The target is a YukD family type VII secretion protein from Lactobacillales.

Target sequence: MEKQAAIAIGLHFNERVIDLKVPTQVTIARLKDLLRDSLEILQLELPADFSLEVQNKPLRLVEYKKIVDYPLANGDQLVVKSGEKGKGVTR

Starting minibinder sequence: SYYFALLVEYKGGKVTLDLKNLDADADASELERLVEELRKMAEEDPKKVWEAFKRMYGKESKGDQARFILSHDDMKKALERVIELVKQ

Backbone model:
Amino acid sequence: MEKQAAIAIGLHFNERVIDLKVPTQVTIARLKDLLRDSLEILQLELPADFSLEVQNKPLRLVEYKKIVDYPLANGDQLVVKSGEKGKGVTR
Amino acid sequence: SYYFALLVEYKGGKVTLDLKNLDADADASELERLVEELRKMAEEDPKKVWEAFKRMYGKESKGDQARFILSHDDMKKALERVIELVKQ
Repeated sequence: MEKQAAIAIGLHFNERVIDLKVPTQVTIARLKDLLRDSLEILQLELPADFSLEVQNKPLRLVEYKKIVDYPLANGDQLVVKSGEKGKGVTR
Repeated sequence: SYYFALLVEYKGGKVTLDLKNLDADADASELERLVEELRKMAEEDPKKVWEAFKRMYGKESKGDQARFILSHDDMKKALERVIELVKQ
């Protein structure tokens, strides 16, 4: 983990990539709220119940943990997933 | 901490900057002055200002917009660095 207050990442949503610089000292839950608030004014509506996945790293982002607690770096890519993505594989 | 969102868009040869306070208690005055300085620079050379913002993400940037979601002090640092890059 780099010792940075913010990281530059790409956010993938609806086949689009949004270049973001985001804070690291916030929880995943707080980051999701900040993303929703900042993108709503740009007429980009995130799903009501979305999750974030890290591309090409085996990381599970847990809502109560902070970004800084993960080995994320500048240039990492996050993917917006609709709803309860992890529950879609059960019978 | 107090968080702000900045949207920078390069469209039709023009740069627009939109700063939003994400926390009700935050004083945005210092950030608005920096944004206004960048708007003036963008009227004179919009491509140079856009390129400065894109350099904040490196050459692997894939977006058609630049967005910063940062605390007051980190947004100030980011804006000051962009201004520095434009003045190079």

Nothing here is measured: every structure and every effect on binding is a model's prediction.

Carrying Asp23Trp, the binder is predicted to bind worse than the starting design. Asp23 sits in a binder loop and forms a salt bridge with the target's Arg30. Tryptophan replaces that negative charge with a bulky, neutral ring, and the model cannot place the variant on the target with confidence. The missing charge pair is a likely cause, and Asp23 stays.

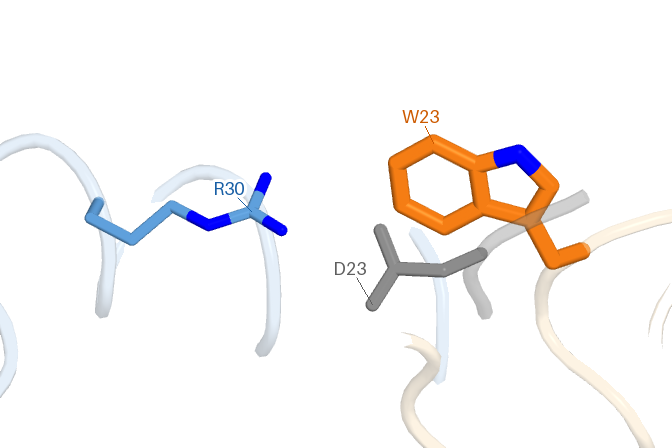
Asp23Trp beside the target's Arg30, with the old side chain in gray, the new one in orange and target residues in blue. Here and below, any dashes link polar atoms that lie close in one sampled model; the text goes by what most predictions agree on, which may be fewer bonds.

Asp74Tyr is computed to be unfavorable for binding. Asp74, in the binder's third helix, only grazes the target's Ala5, and the tyrosine variant has no reliable bound structure. So faint a contact does little to explain the decline. The mutation is dropped.

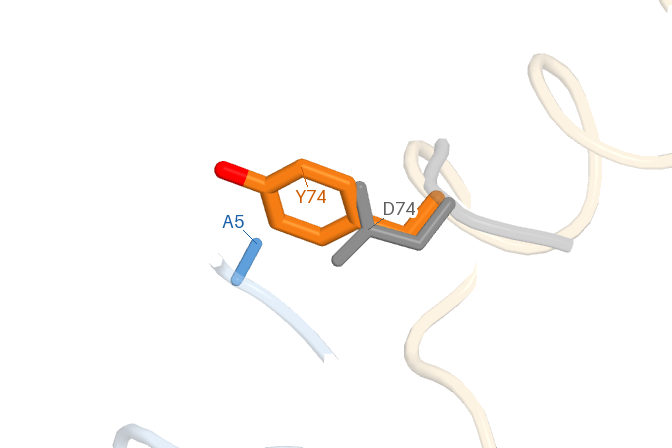
Asp74Tyr next to the target's Ala5.

Swapping in Leu70Lys is expected to leave a far weaker binder. Leu70, on the binder's third strand, rests against the target's Lys21, whereas the variant finds no convincing way to dock. Lysine would put one positive charge near another while giving up a hydrophobic contact, which may account for the large penalty. Leu70 is retained.

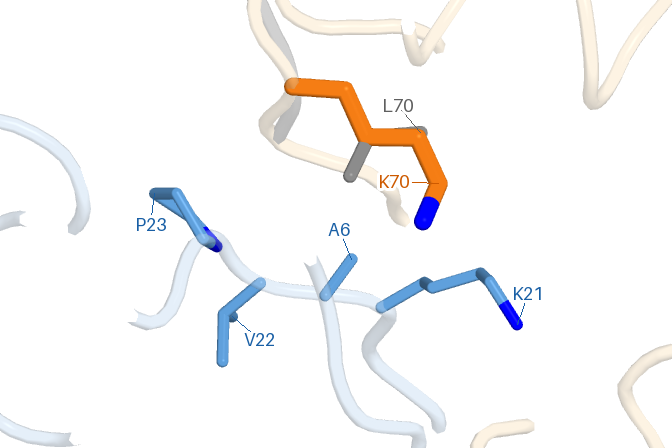
Leu70Lys laid onto the earlier design's pose, with the target's Ala6, Lys21, Val22 and Pro23.

In silico, the Ile69Met variant's affinity declines relative to the starting design. Ile69, also on the third strand, makes a backbone hydrogen bond with the target's Lys21 and fits its side chain among the target's Pro23, Leu34, Leu35 and Ser38. With methionine, the binding mode becomes uncertain. A longer, more flexible chain probably suits this site less well than compact, branched isoleucine, which stays.

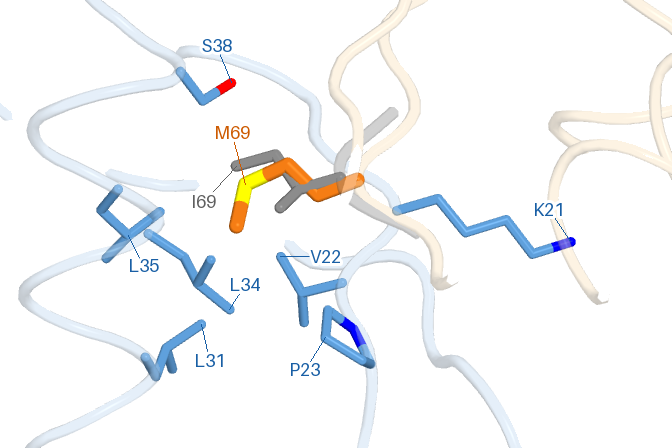
Ile69Met among target residues including Pro23, Leu34, Leu35 and Ser38.

With Gln65Asn, the binder is predicted to bind much like the starting design. Gln65, on the third strand, brushes the target's Asp19, and the shorter asparagine makes no lasting contact. There appears to be little to lose by shortening this amide, and the mutation is not carried forward.

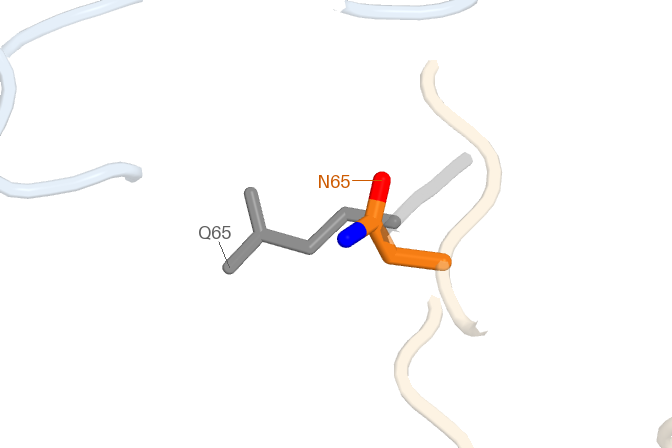
Gln65Asn, with no target residue close enough to be drawn.

The modelled effect of Phe68Pro on binding is unfavorable. The binder's Phe68 lies against the target's Lys21, between two binder residues that hydrogen-bond to the target's backbone. The proline variant cannot be positioned reliably. Proline removes the aromatic surface and generally fits poorly within a β-strand, so it may disturb the pairing on either side. Phe68 remains.

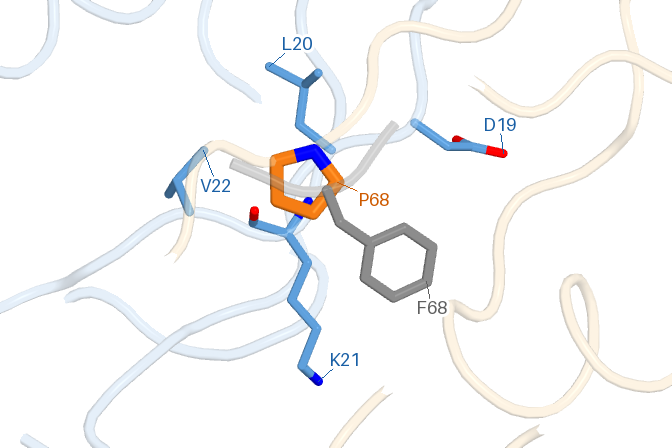
Phe68Pro laid onto the earlier design's pose, with the target's Asp19, Leu20, Lys21 and Val22.

Introducing Asp23Tyr is expected to weaken binding. Tyrosine cannot reproduce the binder loop's salt bridge with the target's Arg30, and no trustworthy complex emerges. Two different aromatic residues now fall short here, suggesting that a ring near the arginine is a poor substitute for an opposite charge. The aspartate is kept.

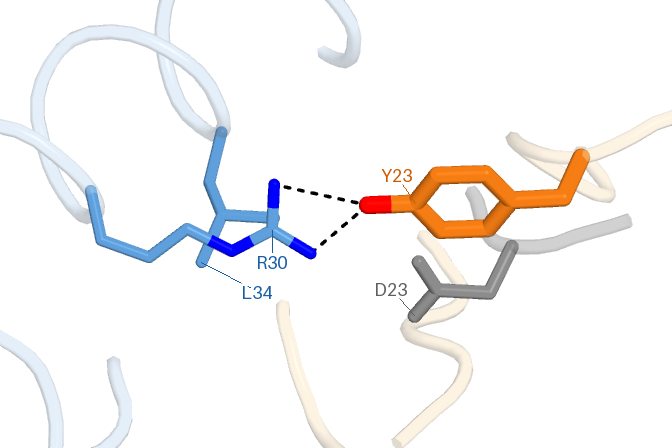
Asp23Tyr with the target's Arg30 and Leu34.

The Ile69Phe variant's computed affinity falls far below that of the starting design. Isoleucine nestles against the target's Pro23, Leu34, Leu35 and Ser38, but with phenylalanine the model settles on no clear arrangement. Both are hydrophobic, so shape is the likelier problem: a rigid ring may not fit while the backbone stays bonded to the target's Lys21. The mutation is discarded.

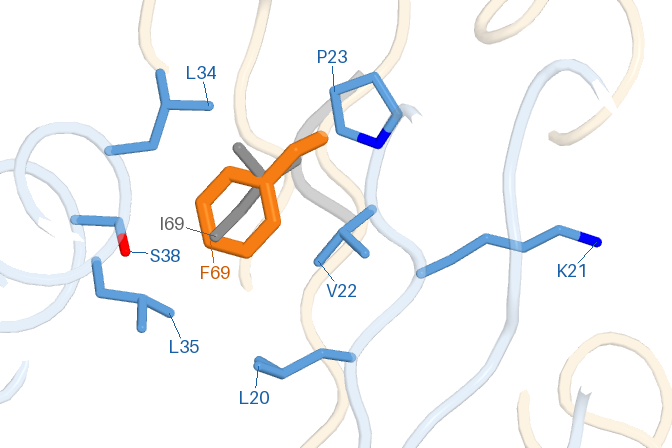
Ile69Phe amid target residues including Lys21, Pro23, Leu34 and Ser38.

Carrying Leu22Trp, the binder is predicted to bind far worse than the starting design. From a binder loop, Leu22 leans on Leu34, Asp37 and Ser38 of a target helix. The tryptophan variant has no dependable placement, plausibly because its double ring is too large to sit against that helix. Leu22 stays.

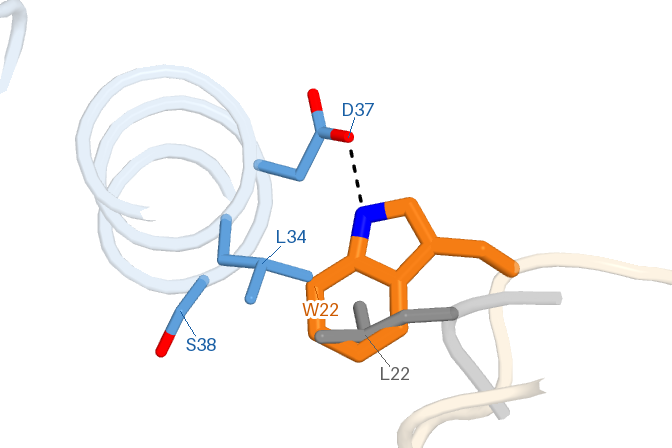
Leu22Trp facing the target's Leu34, Asp37 and Ser38.

Ile69Tyr is computed to be strongly unfavorable. Isoleucine's fit against the target's Pro23, Leu34, Leu35 and Ser38 again gives way to an uncertain complex. Tyrosine has phenylalanine's bulk plus a hydroxyl that is costly to bury, supporting the idea of a tight, largely nonpolar site. The starting design remains the best design so far.

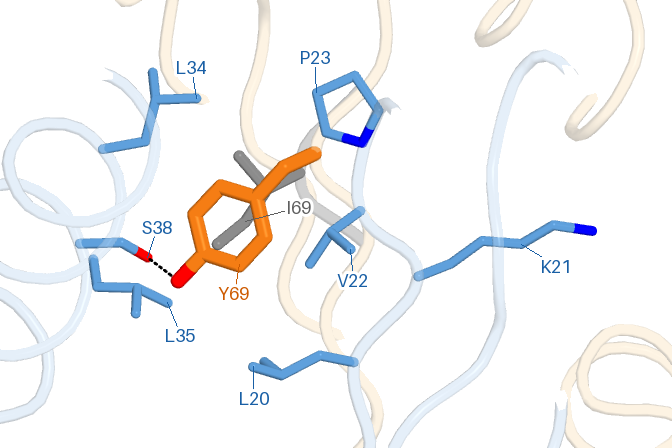
Ile69Tyr with target residues including Pro23, Leu34, Leu35 and Ser38.

Swapping in Asp74Glu is expected to leave about as good a binder. The longer side chain reaches from the binder's third helix to make fuller contact with the target's Ala5 while preserving the negative charge. That closer contact brings no evident benefit, and the mutation is not adopted.

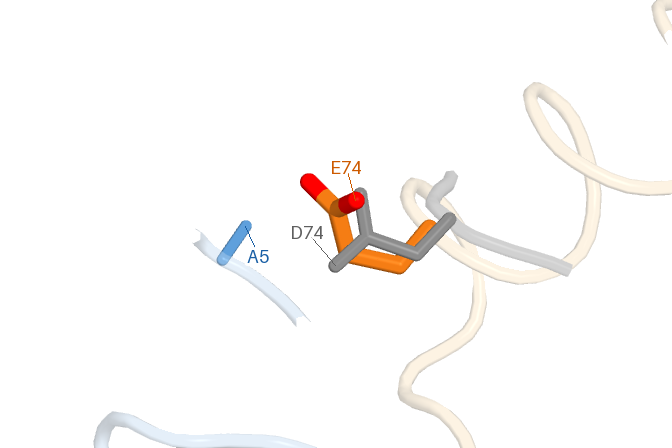
Asp74Glu near the target's Ala5.

In silico, the Ser61Pro variant's affinity improves greatly over the starting design. Ser61, in the loop before the binder's third strand, hydrogen-bonds to the target's Asp19, which proline only skims. Nearby, the binder's Tyr57 gains hydrogen bonds with the target's Leu20 backbone and Lys21, and the binder's Lys59 meets the target's Gly75. The binder's Leu7 loses contact with the target's Leu42, and the binder's Arg67 loses its backbone bond to Asp19. Proline restricts the backbone, so it may hold the loop in a shape that is worth more than the lost contacts. This variant becomes the best design so far.

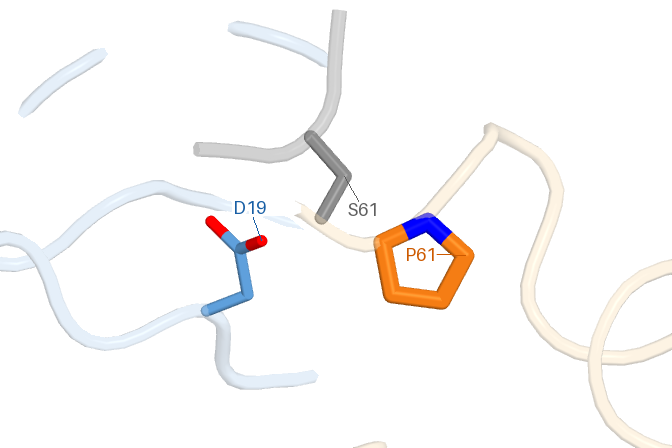
Ser61Pro beside the target's Asp19.

With Leu22Lys added, the binder is predicted to bind far worse than the best design so far. Lysine keeps contact with the target's Asp37, reaches its Ile41 and forms a salt bridge with its Glu40, but leaves its Leu34 and Ser38. The binder's Leu7 regains the target's Leu42, while the bridge from the binder's Asp23 to the target's Arg30 disappears. The new charge pair apparently cannot repay the loss of this loop's original anchors, so Leu22 is kept.

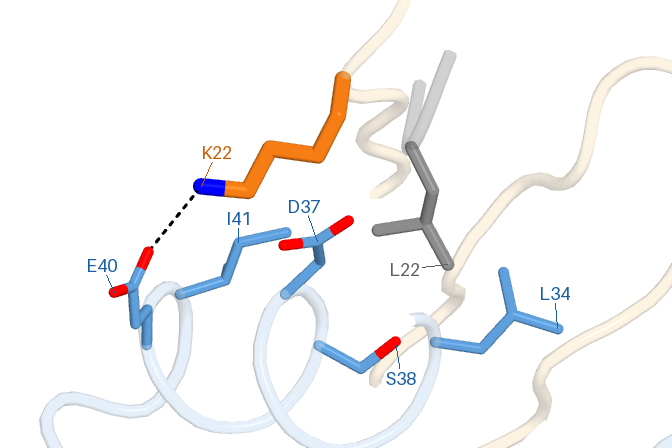
Leu22Lys with the target's Leu34, Asp37, Ser38, Glu40 and Ile41.

The predicted effect of Asp74Leu on binding is unfavorable. Leucine sits more fully against the target's Ala5 than aspartate does, so the contacts do not explain the result. Since glutamate is tolerated while tyrosine and leucine both cost something, this helix position may prefer an acidic side chain. Asp74 stays.

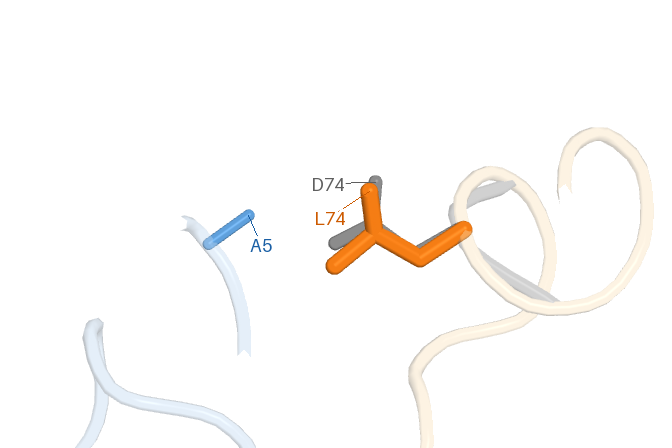
Asp74Leu alongside the target's Ala5.

Introducing Ile69Val is expected to leave binding about unchanged. Valine preserves the backbone hydrogen bond with the target's Lys21 and the contacts with its Pro23 and Leu34, giving up only Ser38. Unlike methionine and the aromatics, it shares isoleucine's compact, β-branched shape, which seems to be what matters here. With no clear gain, the best design so far keeps Ile69.

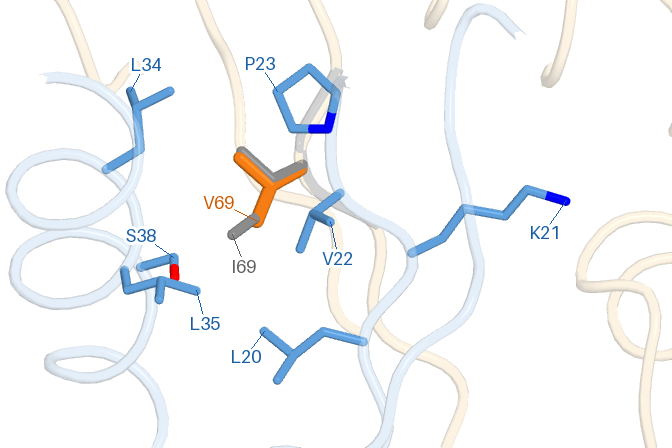
Ile69Val among target residues including Lys21, Pro23, Leu34 and Ser38.

The Ala66Ile variant's computed affinity rises far above that of the best design so far. Ala66, on the binder's third strand, has no persistent target contact, and isoleucine only brushes the target's Asp19. The gains appear elsewhere: the binder's Tyr57 hydrogen-bonds to the backbone of the target's Ile9, and the binder's Pro61 and Lys62 settle against the target's Asp19 and Val17, respectively. Isoleucine favors β-strands and may act indirectly, bracing the strand and its neighboring loop. Ala66Ile is carried forward with Ser61Pro.

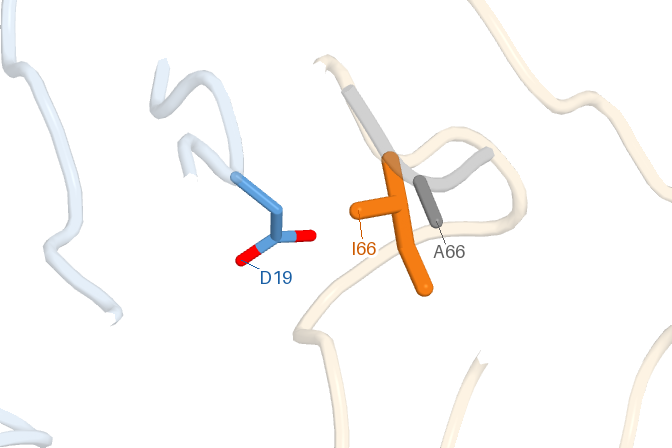
Ala66Ile near the target's Asp19.

Carrying Arg67Ile, the binder is predicted to bind better than the best design so far. Like arginine, isoleucine makes backbone hydrogen bonds with the target's Asp19 and Lys21 and contacts its Leu20 and Leu42, though it does not reach Leu39. The binder's Leu7 and Lys59 gain contacts with the target's Ile41 and Asn74, respectively, while the binder's Leu22 loses the target's Ser38. The binder's Gln65 also gains a hydrogen bond to the target's Arg16. A nonpolar, strand-favoring residue probably suits this leucine-rich patch better than a long, charged one. The mutation is kept.

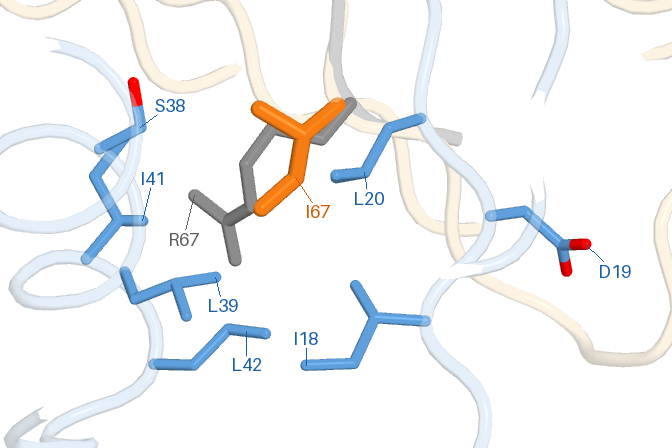
Arg67Ile among target residues including Ile18, Leu20, Leu39 and Leu42.

Ile66Lys is computed to be unfavorable against the best design so far. Lysine turns isoleucine's glancing contact with the target's Asp19 into a salt bridge, which on its own would look like a gain. The result fits the idea that binder position 66 serves mainly as structural support, which a branched hydrophobic residue may provide better than a flexible, charged one. Ile66 stays.

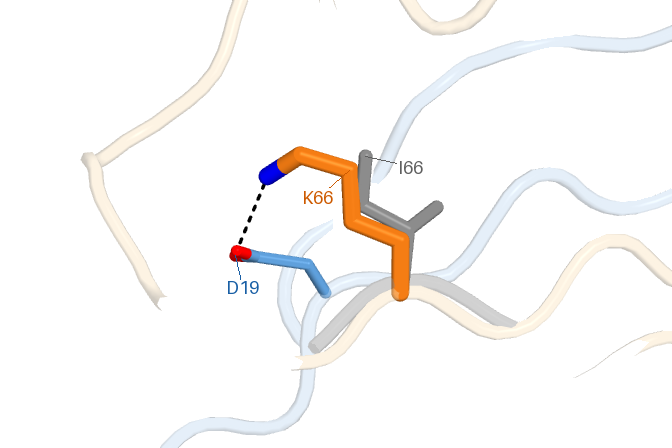
Ile66Lys beside the target's Asp19.

The best design overall is Ser61Pro+Ala66Ile+Arg67Ile. It is predicted to bind far better than the starting design, and its interface is modelled with confidence.

Final sequence: SYYFALLVEYKGGKVTLDLKNLDADADASELERLVEELRKMAEEDPKKVWEAFKRMYGKEPKGDQIIFILSHDDMKKALERVIELVKQ

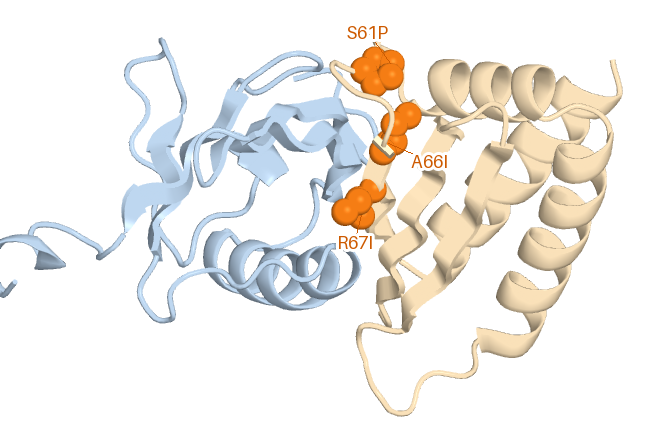
The whole final complex, with the target in pale blue, the binder in pale orange and the side chains that differ from the start as orange spheres.

The predictions favor a binder whose third strand pairs with the target's backbone at Asp19 and Lys21, through binder positions 67 and 69. Both positions do well with compact, β-branched hydrophobic side chains: isoleucine at 67 against the target's Leu20 and Leu42, and isoleucine or valine at 69 against its Pro23 and Leu34. Proline at binder position 61 and isoleucine at 66 bring the largest predicted gains, probably by shaping the loop and strand. In that setting, the binder's Tyr57 hydrogen-bonds to the target's backbone at Ile9 and Leu20, although no variant tests a replacement for it.

Along the target's helical face, the predictions favor leucine at binder position 22, against the target's Leu34 and Asp37, and aspartate at 23, paired with the target's Arg30. The binder's Tyr3, Ala5, Leu7, Asp18 and Lys20 add contacts on this side, but their preferences are untested. Elsewhere in the binder, the results support keeping Phe68, Leu70 and an acidic residue at 74.

The binder changes to avoid, according to the predictions, are aromatics at 23 or 69, methionine at 69, tryptophan or lysine at 22, proline at 68, lysine at 66 or 70, and tyrosine or leucine at 74. A new salt bridge is not enough reason to keep a mutation: at both 22 and 66, lysine makes one, yet predicted binding is stronger with the branched hydrophobic residue it replaces.